Tuning a minibinder against an anti-sigma factor antagonist

A lysine stood out at this site, its long, charged side chain sitting in a loop among largely nonpolar helical residues. It belonged to an anti-sigma factor antagonist from the Bacteroidota/Chlorobiota group, the target of a 77-residue helical minibinder. Every structure and outcome here was a computer prediction, and nothing was measured.

Target sequence, possibly a single domain: MQIQTSEHDGVAVLSLAGDAMGGPDGSVLHEELRTLRASGQKDIVVDLEGVERMNSSGLGMLIGALTIVRNAGGDLRLANVHERVTQLLTVTKLLGVFSIHDSVADAAAAFSA

Starting binder: SDEEEEEILEEMSREFEEAAAQAKTPSEKARAYVRVFRKFFRRESEDYGGDYYPEYFDFFFSALDKVLLDKYLRNQQ

In silico complex, binder last:
């Protein structure tokens, strides 16, 4: 899994690409979030457009990401969630736990509302 | 494979629904869901480290408990 960091209207965007299966990828994601937290970024969008497959270990990675950001007083929103990942969220009863948006722009705008 | 992924999703769906059937309160449901998720998480995840594990599942419980409680209260008058 690859992670690229960018910005949309002052909101940090983490774009994930590849299969989200946890393991070392989770540690890399969480370290990047800690770096953003240390630089003062509180509002995070995770862009899942490049993620078509996820297992419960990958979902645990996202829960960990949400934990890190909320413990810092910020929030984390998901963008571009594919149907396969939506199915996993639905089955595990986590669909209502995450703020899910159709685009990075929509997710970033939600922080300004 | 697609076939393996569908079998896992069916297994998860069955276990999550079974857990919900036995729980009577939002907090009982949240706890049961975390227990089932933890089973699949451990089966698939290998090296998150022990220090992440208790903290993430405590947060997971709290997030689910809040969502389920909010849903329960909306259904009451």
């Amino acid at each position: 899994m690859q992670i690229q960091t960018s910005e949309h209207d002052g909101v940090a965007v983490l774009s994930l690409a590849g299969d989200a299966m946890g393991g070392p990828d989770g540690s890399v994601l969480h370290e990047e979030l800690r770096t953003l937290r240390a630089s003062g970024q509180k509002d995070i969008v995770v862009d899942l457009e490049g993620v078509e497959r996820m297992n419960s270990s990958g979902l645990g990675m996202l829960i960990g990401a949400l934990t890190i950001v909320r413990n810092a007083g910020g929030d984390l929103r998901l963008a571009n969630v594919h149907e396969r990942v939506t199915q996993l969220l639905t089955v595990t009863k986590l669909l209502g736990v995450f703020s899910i948006h159709d685009s990075v722009a929509d997710a970033a705008a939600a922080f300004s509302a | 494979s697609d076939e393996e992924e569908e079998e896992i999703l069916e297994e998860m769906s069955r276990e999550f629904e079974e857990a919900a059937a036995q729980a009577k309160t939002p907090s009982e449901k949240a706890r049961a869901y975390v227990r089932v998720f933890r089973k699949f998480f451990r089966r698939e995840s290998e090296d998150y480290g022990g220090d992440y594990y208790p903290e993430y599942f405590d947060f997971f419980f709290s997030a689910l408990d809040k969502v389920l409680l909010d849903k329960y209260l909306r259904n009451q008058q």

That lysine was the target's K93, which met the binder's F16, E17 and Y33. The binder's first helix also set D2 and E5 against the target's R53 and R84. Its second helix placed E44 by the target's N55, S56 and S57, and its third lay along the target's I63, T67, L94 and V97. Each design was built on and compared with the best so far, the incumbent, initially the starting binder.

With F to W at position 16 and E to D at position 17 in place, predicted binding fell sharply. The binder's F16 had rested on the target's T92 and K93, while E17 formed a salt bridge to that lysine. No reliable pose emerged. Tryptophan may have been too bulky or aspartate too short, but the pair could not be separated.

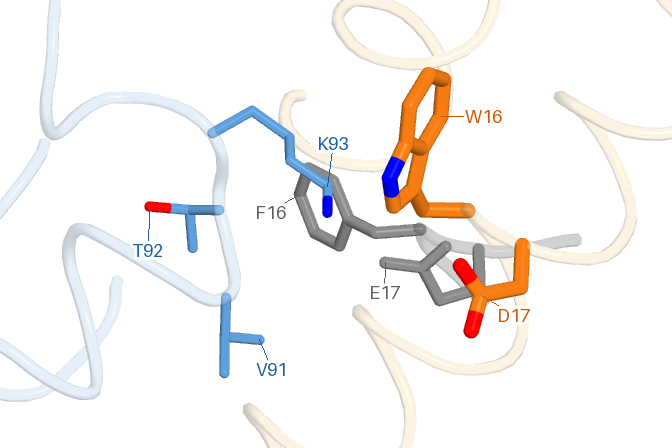
F to W at 16 and E to D at 17 on the earlier pose, with old side chains gray, new ones orange and the target's V91, T92 and K93 blue. Each close-up shows one of several predicted models, with close polar atoms joined by dashes; the text follows the consensus of the predictions, so the two can differ.

For A to R at position 63, the computed binding verdict was steady. The alanine had touched the target's V97, whereas the arginine lay against T67 in a shifted pose. Other contacts came and went, apparently cancelling out, and the incumbent stayed.

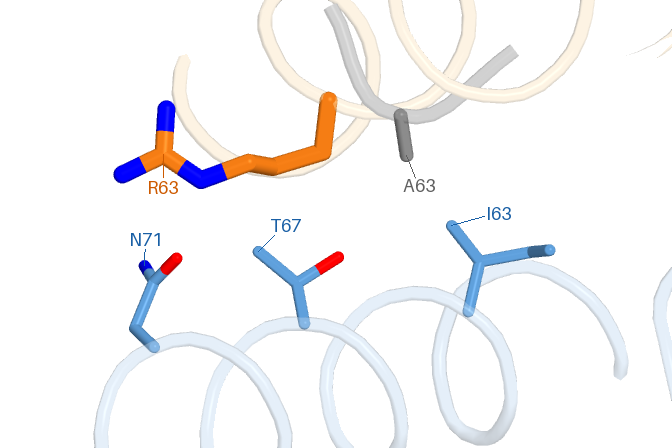
A to R at 63 near the target's I63, T67 and N71, with the old binder laid onto the new pose.

After E to Y at position 44 and F to Y at position 59, predicted binding was greatly reduced. The binder's E44 had hydrogen-bonded to the target's S56 side chain and the backbone of S56 and S57, while F59 lay against L66, T67 and R70. The variant had no dependable placement. Losing a carboxylate suited to backbone NH groups was a plausible cause, though the added hydroxyl at 59 could have contributed.

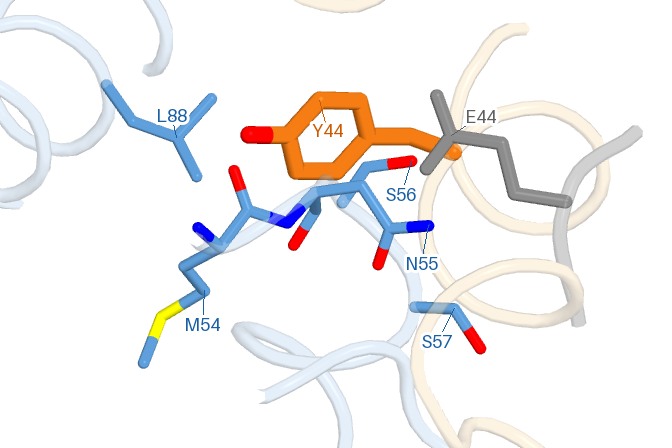
E to Y at 44 on the earlier pose, beside the target's N55, S56 and S57.

Against the incumbent, F to M at position 16, A to R at position 21 and E to L at position 44 were predicted to make a poorer binder. Methionine still reached the target's T92 and K93, and position 21 made no lasting contact either way. Leucine touched the target's S56 but could not supply the glutamate's hydrogen bonds. The pose moved, and the binder's L9 and M12 left the target's L88.

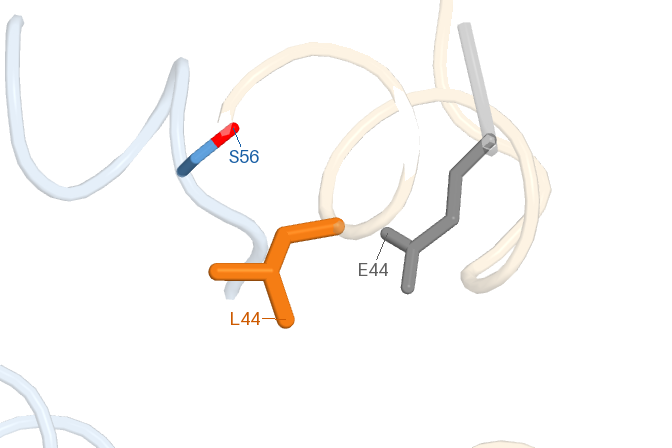
E to L at 44 beside the target's S56, with the old binder laid onto the new pose.

After F to L at position 16, the binder was expected to hold the target far more loosely than the incumbent did. No convincing pose replaced the one with phenylalanine on the target's T92 and K93. Since leucine is also hydrophobic, this lone mutation suggested that the ring's shape and reach mattered.

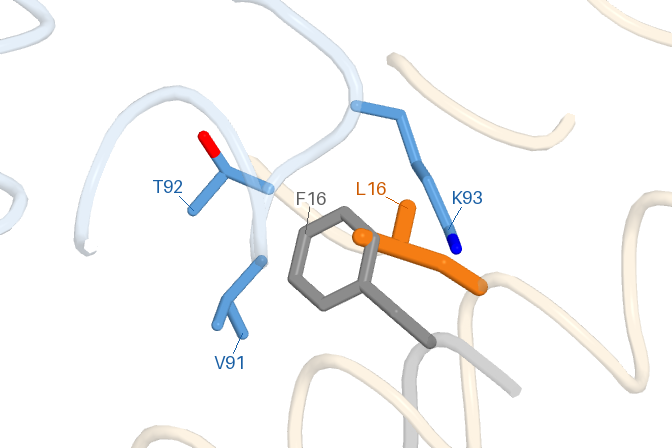
F to L at 16 beside the target's V91, T92 and K93.

With K to L at position 29, E to R at position 55 and F to L at position 59, modelled binding dropped steeply, and the pose became uncertain. Of the original residues, only the binder's F59 had consistently touched the target, at L66, T67 and R70. That made the missing ring the natural suspect, without clearing the other mutations.

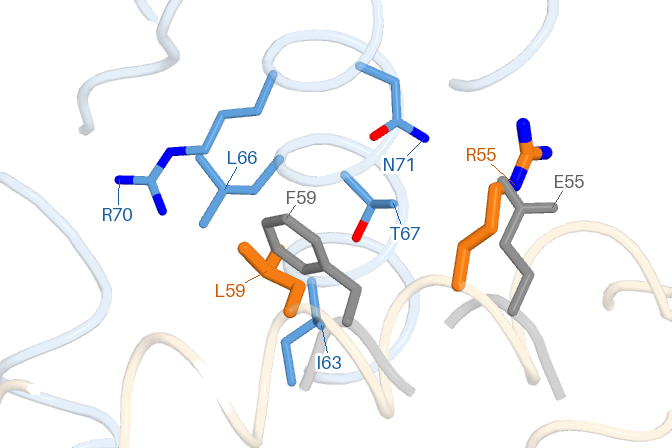
F to L at 59 and E to R at 55 near the target's L66, T67 and R70.

For L to Y at position 68, the predicted verdict was improved binding. Leucine had made no persistent contact, but tyrosine lay against the target's L94 and hydrogen-bonded to the backbone of T92. A longer side chain with a polar tip seemed well suited to this spot, offering both nonpolar surface and a partner for the backbone. This design became the incumbent.

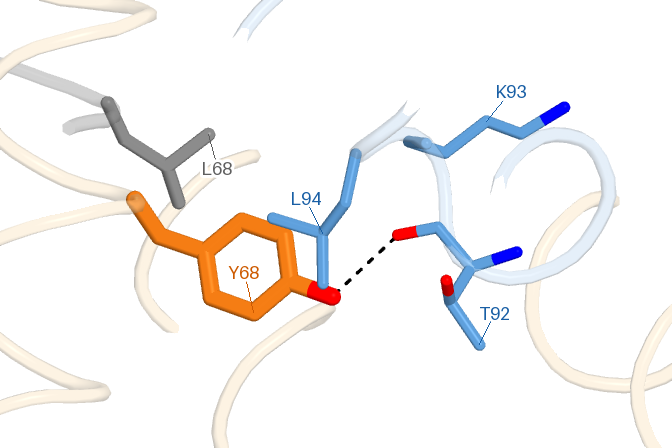
L to Y at 68 beside the target's T92, K93 and L94, with the old binder laid onto the new pose.

Predicted binding after F to L at position 60 was much reduced. The binder's ring had by now settled on the target's G60, whereas leucine only grazed L94. The pose shifted, and the binder's D2 and E5 lost salt bridges to the target's arginines. In this background, the mutation apparently disturbed the seating of the whole binder.

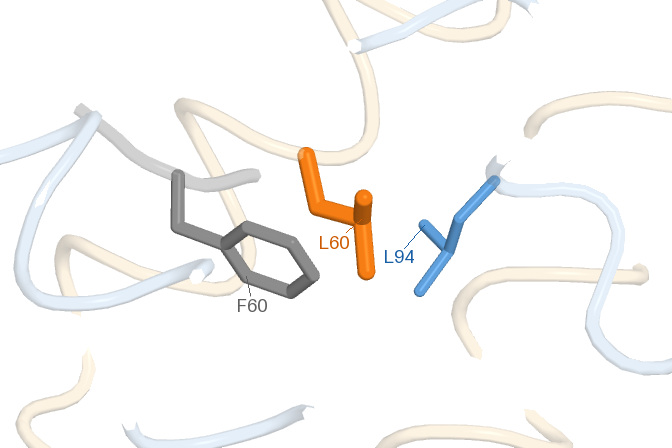
F to L at 60 near the target's L94, with the old binder laid onto the new pose.

Compared with the incumbent, L to S at position 9, A to W at position 63 and V to Y at position 67 gave a far poorer predicted binder. The original residues had covered the target's L88, T67, and I63 with V97, respectively. No trustworthy pose remained. Serine removed nonpolar surface and the two aromatics may have crowded the third helix's contact face, so blame could not be assigned.

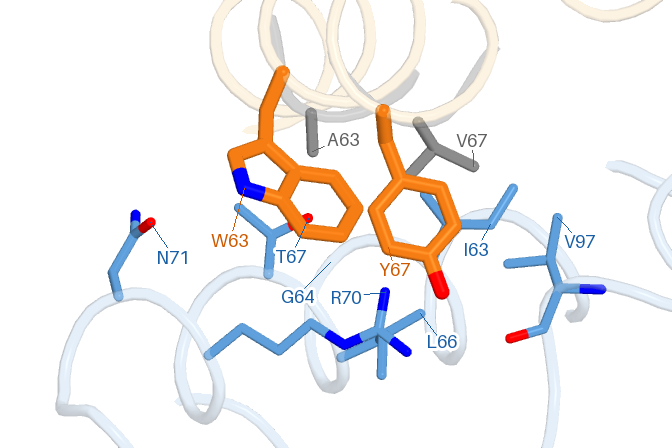
V to Y at 67 and A to W at 63 on the earlier pose, near the target's I63, T67 and V97.

After D to A at position 51 and K to H at position 71, the binder was predicted to grip more tightly than the incumbent. Alanine gave up the aspartate's contact with the target's P24. Histidine kept the lysine's contact with the target's V97 and added G96, while the binder's Y72 gained a hydrogen bond to the target's K93 backbone. A flat ring may have suited the exposed surface at glycine, but neither mutation was tested alone. Both were carried forward.

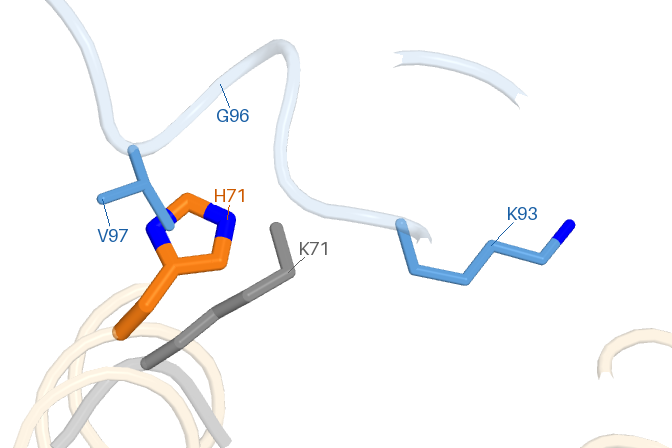
K to H at 71 beside the target's K93, G96 and V97.

With E to N at position 44 and Y to Q at position 72, computed binding fell a long way. The glutamate had bonded across the target's N55, S56 and S57, but the shorter, neutral asparagine bonded only to S56. Glutamine lost the link to the target's K93 backbone, and the binder's Y52 lost hydrogen bonds to the target's G23 and S57. Polarity alone seemed insufficient at 44, although this was a double mutant.

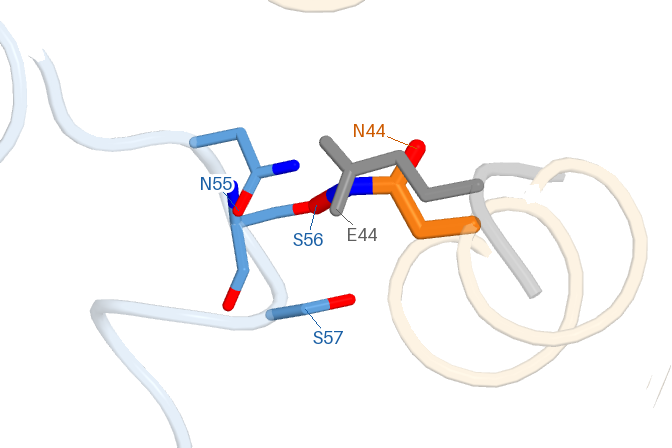
E to N at 44 beside the target's N55, S56 and S57.

For E to L at position 44 and Y to E at position 52, the modelled verdict was much worse binding. Leucine again merely touched the target's S56, and the new glutamate made none of the tyrosine's contacts with G23 and S57. The binder's Y48 also left the target's M21. Hydrogen bonding was thus stripped from adjoining parts of the site, which probably explained the loss.

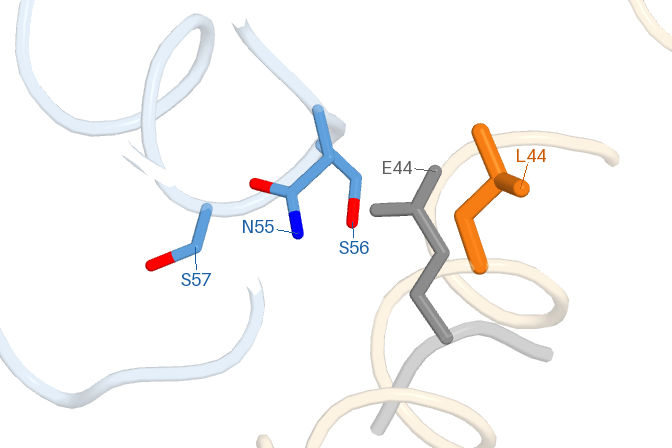
E to L at 44 beside the target's N55, S56 and S57.

Binding after F to M at position 16, this time alone, was predicted to be reduced. Phenylalanine had spanned the target's V91, T92 and K93, while methionine kept only T92. The binder's M12 moved from the target's L88 to V91. A flexible chain apparently covered this patch less well than a ring.

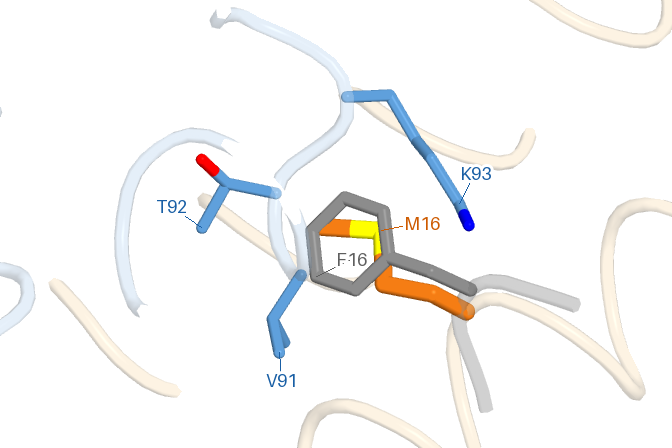
F to M at 16 beside the target's V91, T92 and K93.

Relative to the incumbent, A to Q at position 63 was predicted to leave a weaker binder. Both residues touched the target's T67, but the binder's F59 lost the target's G64, and its Y52 lost hydrogen bonds to G23 and S57. Size alone was a poor explanation, since arginine had been tolerated earlier, and the local contact did not account for the result.

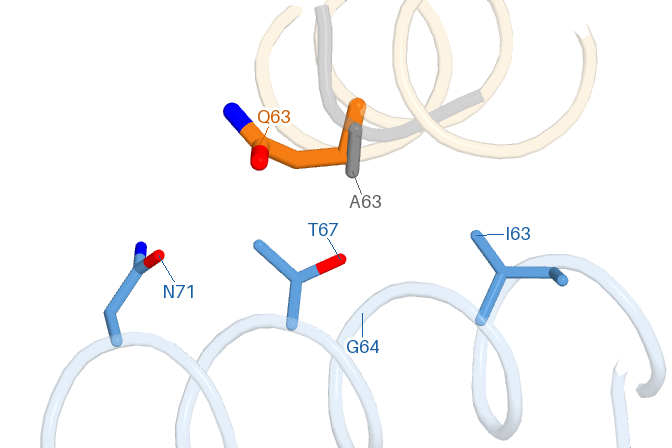
A to Q at 63 near the target's I63, G64, T67 and N71.

After L to M at position 9, F to L at position 60 and Y to L at position 72, the binder was expected to hold on more tightly than the incumbent. Methionine kept the contacts with the target's Q87, L88 and V91. The binder's L60 stayed on the target's G60, which F37 now also reached, while L72 gave up the bond to the target's K93 backbone. These contacts did not clearly explain the gain. All three mutations were carried forward, including one that had been very costly alone in an earlier background.

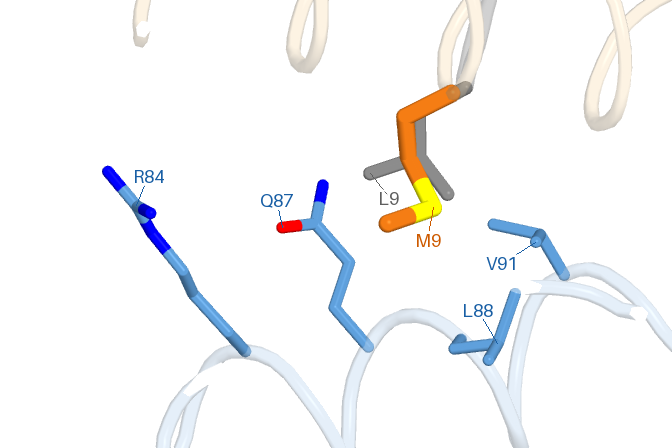
L to M at 9 near the target's R84, Q87, L88 and V91.

With F to M at position 16, E to A at position 18 and Y to K at position 48, predicted binding declined sharply. Methionine again kept only the target's T92, and position 18 stayed clear of the interface. The binder's Y48 had lain across the target's M21, G22 and G23, bonding to the M21 backbone, whereas lysine just brushed N55. The binder's E44 also lost hydrogen bonds. Removing rings from two separate patches likely compounded the damage.

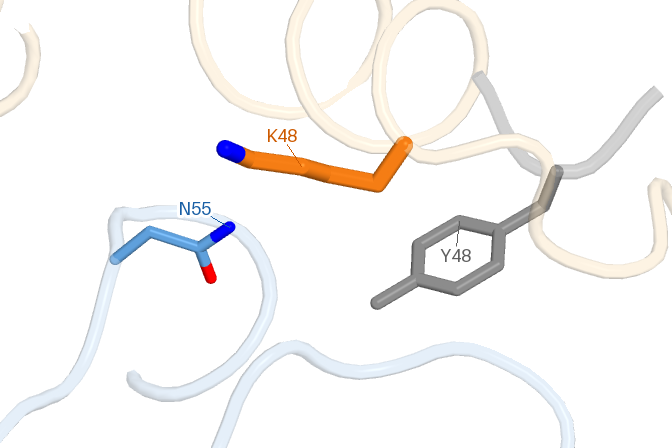
Y to K at 48 near the target's N55, with the old binder laid onto the new pose.

For D to E at position 2, the computed verdict was essentially unchanged binding. Aspartate had formed salt bridges with the target's R53 and R84, and glutamate kept only R84. Retaining the negative charge may have been enough. The incumbent stayed.

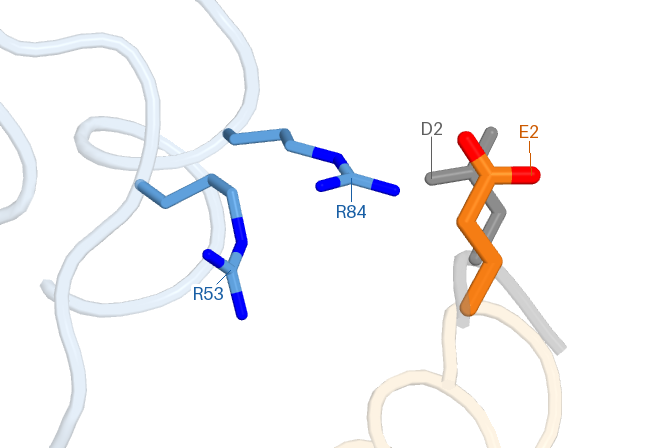
D to E at 2 beside the target's R53 and R84.

Predicted binding after V to L at position 67 was about the same. Leucine kept the target's V97 and traded I63 for L66, while the binder's F37 and L60 picked up I63. The nonpolar patch seemed to accept either aliphatic residue, and the mutation was not kept.

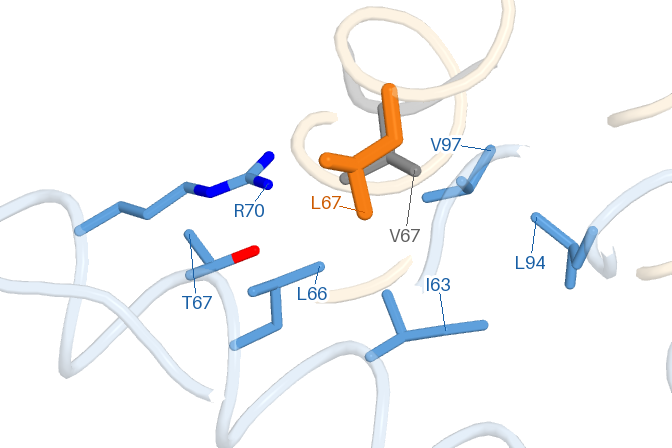
V to L at 67 near the target's I63, L66 and V97.

The best design overall therefore carried M9, A51, L60, Y68, H71 and L72. It was predicted to bind far better than the start, with a confidently modelled interface.

Final binder: SDEEEEEIMEEMSREFEEAAAQAKTPSEKARAYVRVFRKFFRRESEDYGGAYYPEYFDFLFSALDKVYLDHLLRNQQ

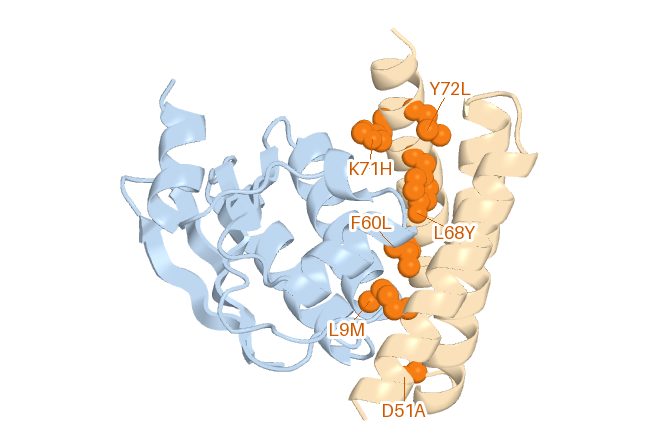
The final complex, with the target pale blue, the binder pale orange and side chains that differ from the start as orange spheres.

The predictions favored aromatic cover around the target's K93: phenylalanine at binder position 16 across V91 to K93, and tyrosine at 68 to reach L94 and the T92 backbone. At the target's N55 to S57 they favored glutamate at 44, supported by tyrosines at 48 and 52 along the target's M21 to G23 loop, although those three positions were only changed alongside others. The best design also kept acids at 2, 5 and 17 facing the target's R53, R84 and K93, nonpolar side chains at 9, 37, 59, 60 and 67, a small alanine at 63, and histidine at 71 over the target's G96 and V97.

The clearest things to avoid, by these predictions, were leucine or methionine at 16 and glutamine at 63. Every design that replaced the binder's E44 or F59 also fared worse. Leucine at 60 depended on its background, so it was favored only with the mutations that accompanied it.